Side-chain changes in a nanobody against a Shewanella secretion chaperone

An aspartate on a target helix, salt-bridged to arginines of the binder, was the most distinctive residue of this site. Nearby lay a hydrophobic helical surface and a more polar patch containing a histidine and an asparagine. The target was a Shewanella protein annotated as a bacterial type II secretion system chaperone (Type_III_yscG), possibly a single domain of it, and the binder was a 125-residue nanobody. Nothing here was measured; every structure and outcome was predicted by computation.

Target sequence: MKIETKKLLAELAMIAIGQHQYSQAESIAASLSSDSQFTEIVASIRSLSLMNRGQYQAALDLLEPLALEHQDLICFTVLCADELGLATKLDFWLAKAAQSSSQSLQAFATSYQAP

Starting binder sequence: EVQLVESGGGVVQPGGSLRLSCAASGFIISSRAMYWYRQAAGIERELIASIRRSGRTGYVDSVKGRFTISRDNSENTMYLQMNSLRAEDTGLYYCAKADFFVVIGGGVYDKIDYWGQGTLVTVSS

The two are predicted to dock like this:
């Protein structure tokens, strides 16, 4: 499968999650999971799917081993920690987001302040 | 079916207080992030207060210290206590329910899926 097709599938998985089609999103994530170039996006698909089903601890368990190496996952860890009421983890991951080299992630951290 | 019904709006003098209610049905209010928005004439709706599933609250600077968001899970109702009201607080107040998280750029955000009809607050002498 060509890399452009895999990127399109990843986008379709995100759309499927927004339409409550979680089994379809997981089928896509599973098809991409053998490709290490897609480790980050597979984790994003799976964690978003879990979060939108209220399974924040399962999502956080999936995310934390990866988030230091894959900075685009940090925004999900912040939300999971907050929804679980884990104040220390929330502060830790917000600090990581604010200190990252990613302008998008820094913007997320800035906008995450209350509300 | 999800419904949000705001109440408690009215006319009040500057410096006065009002307590708004948002009665929720069709879901458990503590299972979702909930928000208060307001809309003054000729302006887009602005977010003013939030309460997350965990109970953590947030406020914009213009209302911080004057407004308090809270919820009563036994009544499935969210509240906005508004103190020290000013003329610029005049507007239509909406409660809103988050549904799903969406990814926008490098961040993840709540998607609002339901709005109440609004309750009017008028602050005038």

Numbering ran sequentially along each chain, without an antibody scheme. In the binder's CDR2 loop, Arg52 and Arg56 paired with that aspartate, target Asp82. In CDR3, Phe100 lay against target His20 and Asn52, while Phe101, Val103, Val108 and Tyr109 covered the hydrophobic surface. The starting binder served at first as the best design so far, and a change was carried forward only if it was predicted to help.

1. Arg53Lys/Arg56Tyr was flagged in the prediction as a possible affinity loss. Binder Arg53 had rested against target Tyr56, and binder Arg56 had formed a salt bridge with target Asp82. The variant could not be placed reliably, so its contacts were unknown. Lysine kept a positive charge and tyrosine did not, which made position 56 the likelier cause.

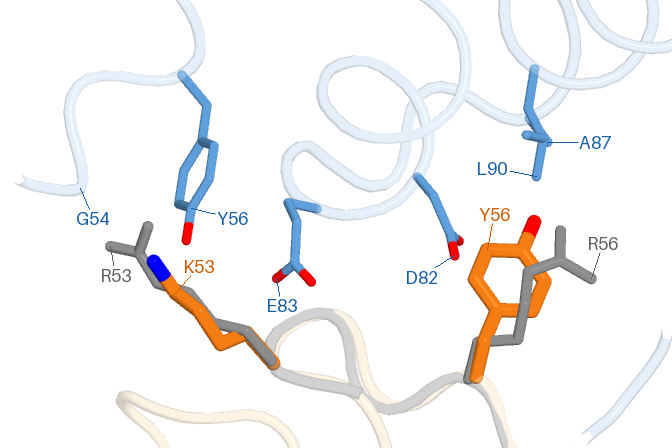
Arg53Lys/Arg56Tyr laid onto the earlier design's pose, with old side chains gray, new ones orange, and target residues including Tyr56, Asp82 and Glu83 blue. The close-ups each come from a single predicted structure, whose polar contacts are dashed; the description keeps to bonds found in a majority of the models.

2. Next to the best design so far, the Arg56Gly variant was predicted to bind worse. Glycine had no side chain to pair with target Asp82, and no dependable binding mode emerged. The missing salt bridge was a plausible cause, although glycine could also have loosened CDR2.

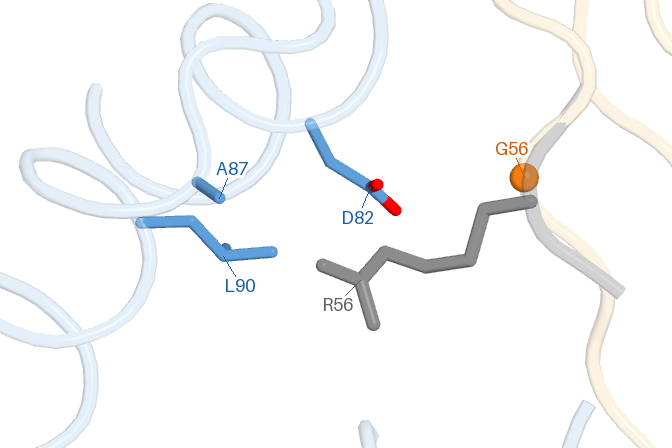
Arg56Gly with target Asp82, Ala87 and Leu90.

3. Introducing Phe101Thr/Tyr109Met decreased the binder's predicted affinity. In CDR3, Phe101 had nestled among target Met51, Asn52, Tyr56 and Leu79, while Tyr109 had met target Phe108. The new arrangement was uncertain. Removing both aromatic rings probably cost hydrophobic packing, but neither change could be blamed alone.

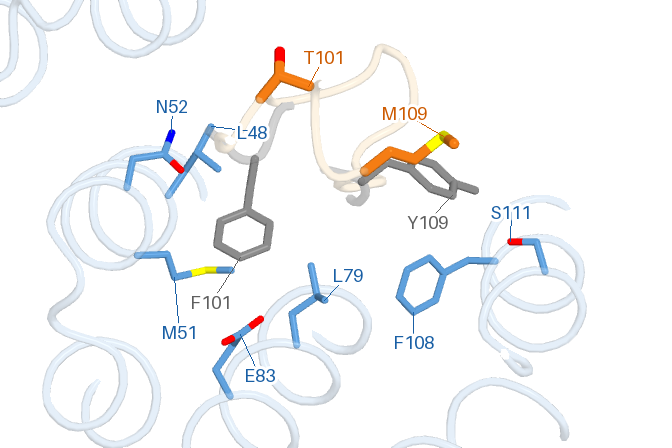
Phe101Thr/Tyr109Met on the earlier design's pose, with target Met51, Asn52, Leu79 and Phe108.

4. The modelled complex bearing Val108Ile was likely no different in strength from that of the best design so far. Like valine, isoleucine at this CDR3 position touched target Cys75, Phe76, Leu79 and Phe108, suggesting room for an extra carbon. Elsewhere, binder Ser54 gained contact with target Glu83, and binder Phe101 lost its packing against target Asn52. Valine was retained.

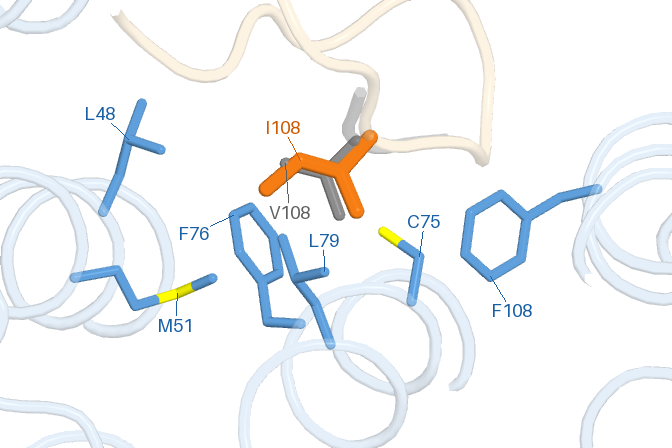
Val108Ile with target Cys75, Phe76, Leu79 and Phe108.

5. Once Arg52His was made, the binder was expected to grip the target more loosely. Arg52 in CDR2 had formed a salt bridge with target Asp82, and the variant had no trustworthy pose. Histidine, shorter and mostly uncharged at neutral pH, probably could not maintain that pairing.

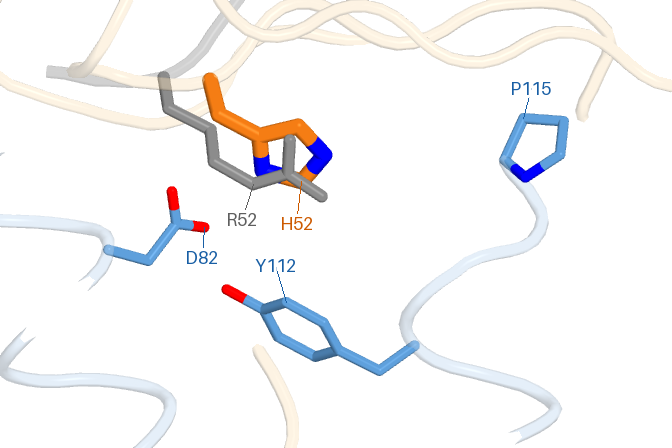
Arg52His with target Asp82, Tyr112 and Pro115.

6. The prediction for Arg56Ser flagged a possible loss of affinity. Serine could form hydrogen bonds, but it lacked the length and charge with which this CDR2 arginine had engaged target Asp82. Its contacts remained unresolved, though the result suggested that a small polar group was not enough.

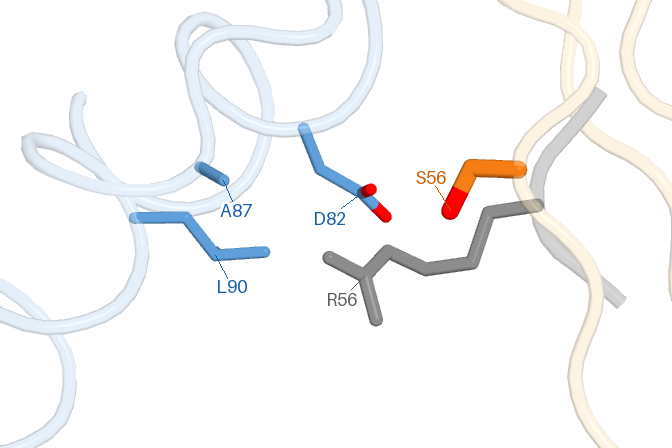
Arg56Ser with target Asp82, Ala87 and Leu90.

7. Compared with the best design so far, the Tyr59Leu variant was predicted to bind about equally well. Tyr59 in CDR2 had only grazed target Ala114 and Pro115, and leucine still brushed the proline, consistent with a peripheral role. Binder Arg52 gained a hydrogen bond and packing with target Tyr112, without evident benefit. The change was not kept.

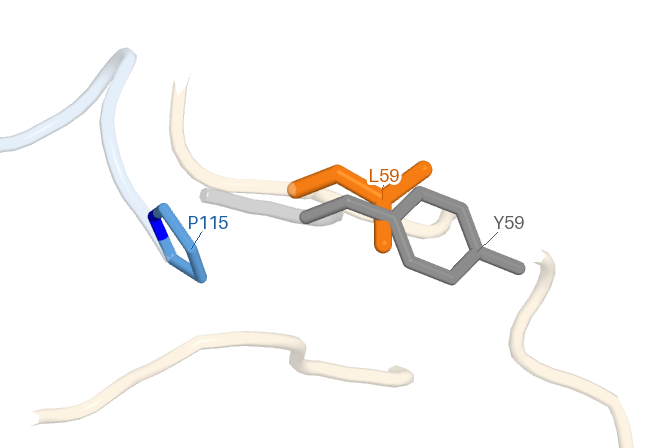
Tyr59Leu with target Pro115.

8. Introducing Arg56Val lowered the computed affinity. Short, nonpolar valine offered target Asp82 no charged partner, and the binder could not be positioned with confidence. Glycine, serine and valine had now each fallen short at this CDR2 position, pointing to their shared lack of arginine's charge and reach.

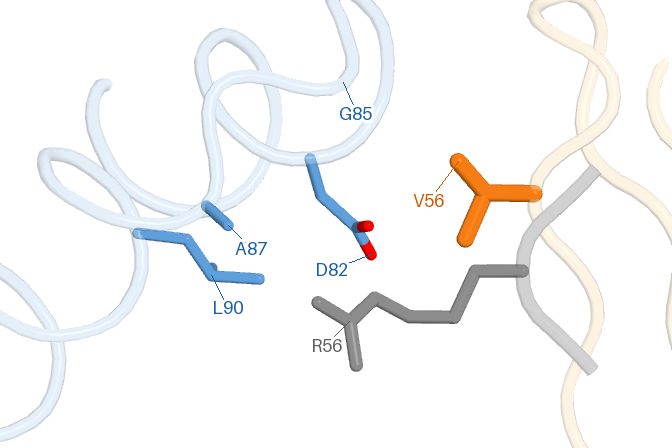
Arg56Val with target Asp82, Gly85, Ala87 and Leu90.

9. With Ser50Asp/Arg52Lys, the modelled complex was likely looser than with the best design so far. In CDR2, Ser50 had skimmed target Pro115 and Arg52 had paired with target Asp82; the new contacts were undetermined. Lysine kept the charge but lacked arginine's broad hydrogen-bonding group, while the new aspartate may have offset the loop's attraction to an acidic surface. Either could have mattered.

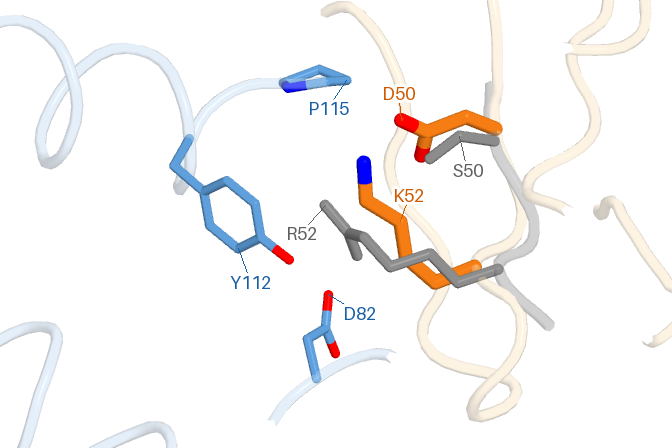
Ser50Asp/Arg52Lys with target Asp82, Tyr112 and Pro115.

10. Once Val108Phe was in place, the predicted grip was looser than that of the best design so far. Binder Val108 had fitted against target Cys75, Phe76, Leu79 and Phe108. No reliable pose showed where the new ring went. Since isoleucine had been tolerated, bulk or shape seemed the likely difficulty.

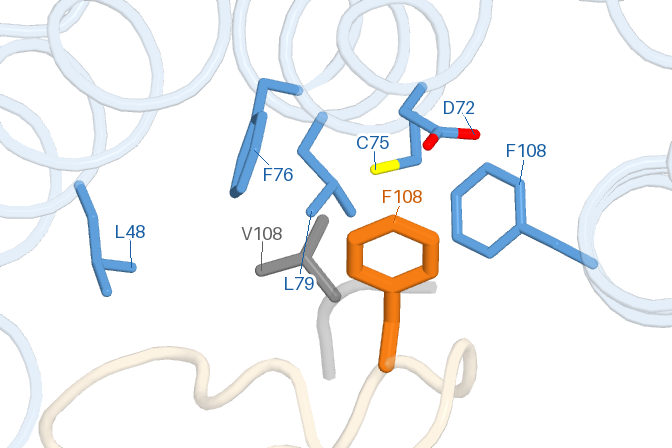
Binder Val108Phe with target Cys75, Phe76, Leu79 and Phe108.

11. Phe100Leu/Val108Asp was flagged for a possible large loss of predicted affinity. In CDR3, Phe100 had lain against target His20 and Asn52, and Val108 against the hydrophobic patch around target Phe76. The variant's placement was unclear. Burying a carboxylate on that patch would probably have been costly, although the leucine's share could not be separated.

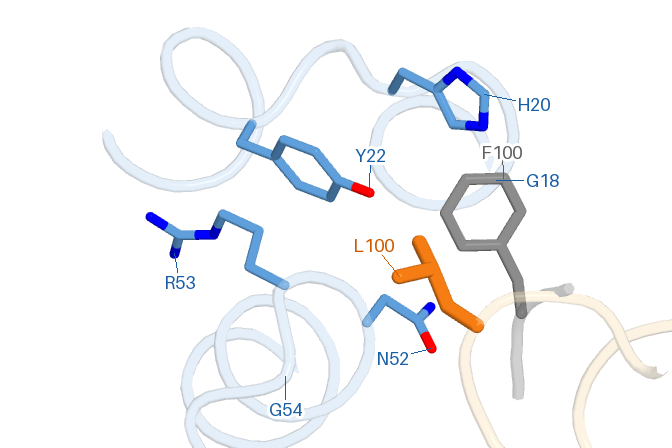
Phe100Leu on the earlier design's pose, with target Gly18, His20, Tyr22 and Asn52.

12. Next to the best design so far, the Arg52Glu/Gly107Ile variant was predicted to bind far worse. Glutamate reversed the charge of a CDR2 residue that had paired with target Asp82, plausibly turning attraction into repulsion. Gly107 in CDR3 had only brushed target Cys75 and Phe108, but isoleucine might have strained the loop. No convincing pose was available to check either idea.

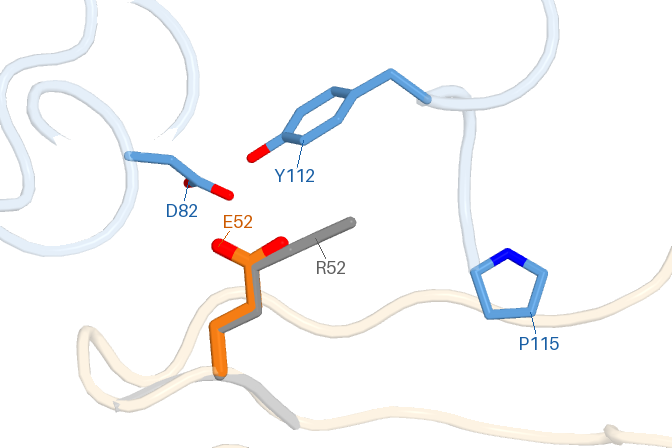
Arg52Glu on the earlier design's pose, with target Asp82, Tyr112 and Pro115.

13. Introducing Thr57Leu left the predicted affinity essentially unchanged. Thr57 in CDR2 had made no consistent target contact, and leucine only just reached target Ala114 and Pro115. Binder Arg52 gained a hydrogen bond to target Tyr112 and binder Arg56 met target Leu90, while binder Val108 parted from target Phe108. These shifts may have balanced out, and threonine stayed.

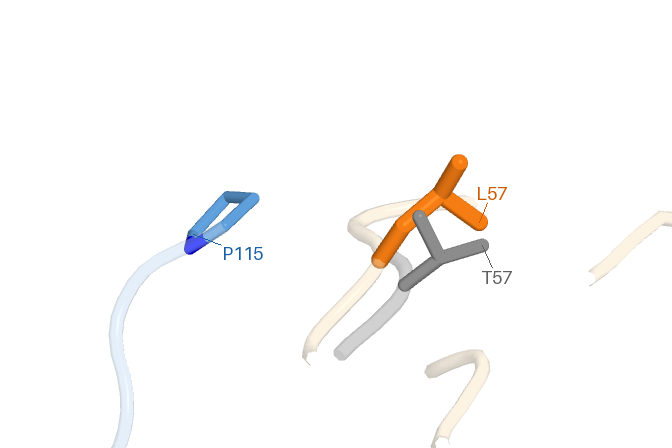
Thr57Leu with target Pro115.

14. The modelled complex bearing Phe101Trp/Tyr109Arg was likely looser than that of the best design so far. Tryptophan may have been too large for the place binder Phe101 had occupied beside target Met51 and Leu79. Alternatively, arginine may have suited target Phe108 less than binder Tyr109 had. The variant's geometry was uncertain, and the two CDR3 effects could not be separated.

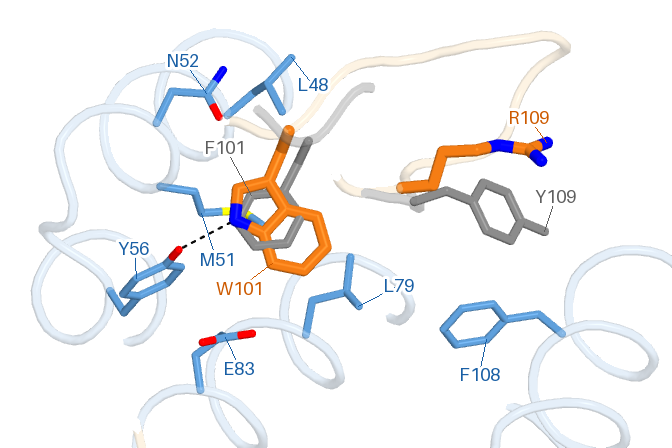
Phe101Trp/Tyr109Arg with target Met51, Tyr56, Leu79 and Phe108.

15. Once Ser54Asp/Phe100Ile was made, the binder was expected to hold the target far more loosely. Ser54 in CDR2 had hydrogen-bonded to the backbone of target Asp82, so an aspartate there risked both losing that bond and repelling the target's carboxylate. Isoleucine also removed the CDR3 ring beside target His20 and Asn52. Without a reliable pose, both explanations remained open.

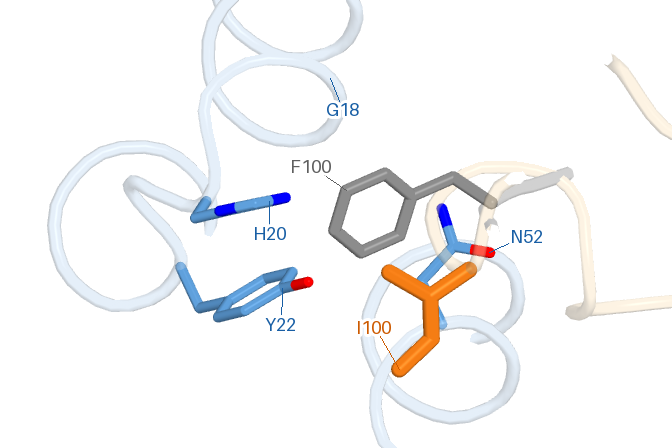
Phe100Ile on the earlier design's pose, with target Gly18, His20, Tyr22 and Asn52.

16. The prediction for Tyr59Ile/Phe101Val flagged a possible drop in affinity. Binder Tyr59 had scarcely reached the target, whereas binder Phe101 had sat against target Met51, Asn52, Tyr56 and Leu79. The new contacts could not be assigned. Because position 59 had accepted leucine, suspicion fell mainly on the smaller side chain at 101, though isoleucine at 59 was not tested alone.

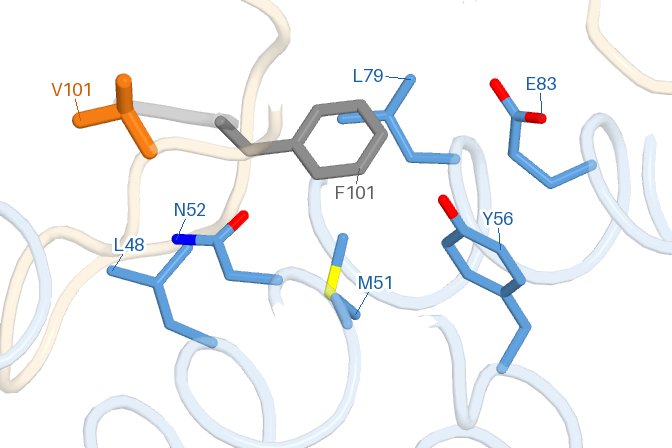
Phe101Val on the earlier design's pose, with target Met51, Asn52, Tyr56 and Leu79.

17. Compared with the best design so far, the Gly58Ile/Val108Trp variant was predicted to bind worse. Gly58 in CDR2 had lightly touched target Pro115, and Val108 in CDR3 had occupied the patch around target Phe76. No clear binding mode emerged. Crowding by tryptophan would have matched the phenylalanine result at binder position 108, but added bulk at 58 could also have contributed.

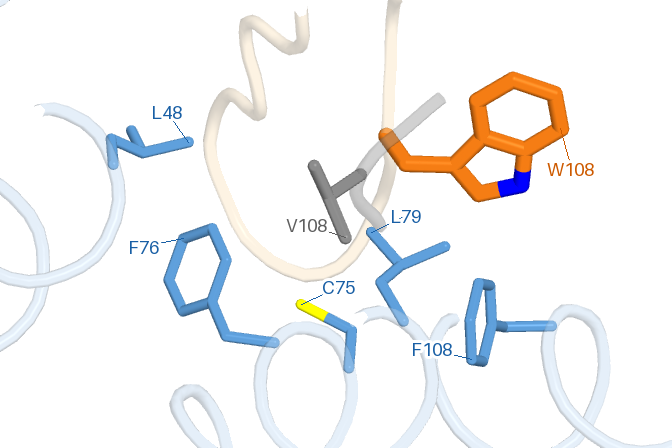
Binder Val108Trp with target Cys75, Phe76, Leu79 and Phe108.

18. Introducing Phe100Asn increased the binder's predicted affinity. The CDR3 phenylalanine had simply leaned on target His20 and Asn52. Asparagine kept the Asn52 contact and formed hydrogen bonds to His20 and the backbone of target Gly18, while binder Arg56 gained packing against target Leu90. The amide seemed to satisfy polar groups that the ring had only covered, though relief from the ring's bulk may also have helped. This variant became the best design so far.

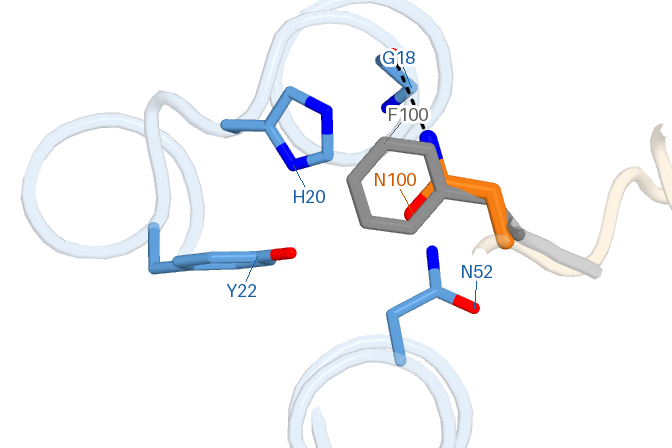
Phe100Asn with target Gly18, His20, Tyr22 and Asn52.

19. The modelled complex bearing Asn100Met/Val103Tyr was likely far tighter than that of the best design so far. Methionine gave up asparagine's hydrogen bonds and lay along target Gly18, His20 and Asn52. Also in CDR3, Val103 had touched target Leu48 and Phe76, whereas tyrosine met target Met14 and Phe76. Binder Val108 lost contact with target Phe108. Flexible methionine may have followed the surface closely, and tyrosine's longer reach may have improved packing, but neither change was tested alone. Both were carried forward.

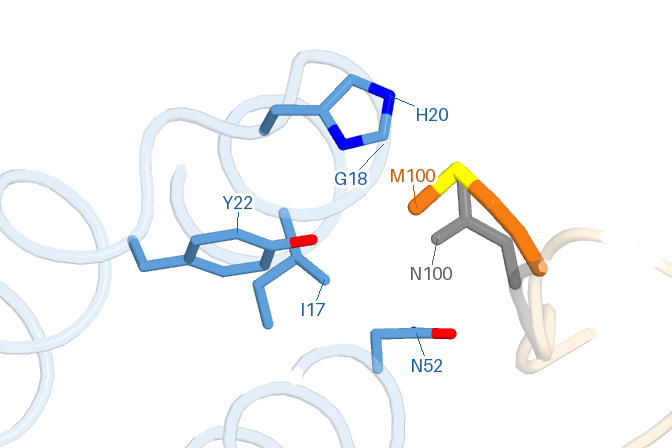
Asn100Met with target Ile17, Gly18, His20, Tyr22 and Asn52.

The best design overall differed from the start by Phe100Met/Val103Tyr. It was predicted to bind far better than the starting binder, and its interface was modelled with moderate confidence.

Final binder sequence: EVQLVESGGGVVQPGGSLRLSCAASGFIISSRAMYWYRQAAGIERELIASIRRSGRTGYVDSVKGRFTISRDNSENTMYLQMNSLRAEDTGLYYCAKADMFVYIGGGVYDKIDYWGQGTLVTVSS

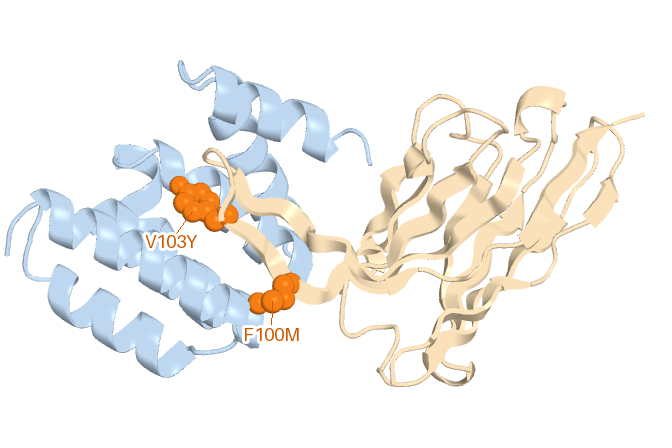
The whole final complex, with the target pale blue, the binder pale orange, and the changed side chains Met100 and Tyr103 as orange spheres.

Opposite the target's acidic Asp82 and Glu83, the predictions favored long, positively charged CDR2 side chains. Single changes supported arginine at binder positions 52 and 56. In the final model, binder Arg52 and Arg53 also formed salt bridges with target Glu83, and binder Ser54 kept its hydrogen bond to the target backbone. Peripheral binder positions 57 and 59 accepted leucine without gain.

In CDR3, the predictions favored side chains matched to the surface in size and shape. Binder position 108 suited compact, hydrophobic valine or isoleucine. Phe101 and Tyr109 appeared worth keeping, although they were altered only in double changes. Position 100 did better with asparagine than with phenylalanine, and the strongest predicted binding came with methionine there together with tyrosine at 103, which reached target Met14 and Phe76.

The predictions argued against replacing binder Arg52 or Arg56 and against an aromatic ring at binder position 108. They also disfavored every variant that put an acidic residue at binder position 50, 52, 54 or 108, though each carried a second change. Overall, they favored a binder that met the target's acidic patch with arginines and its hydrophobic surface with uncharged, closely fitting side chains.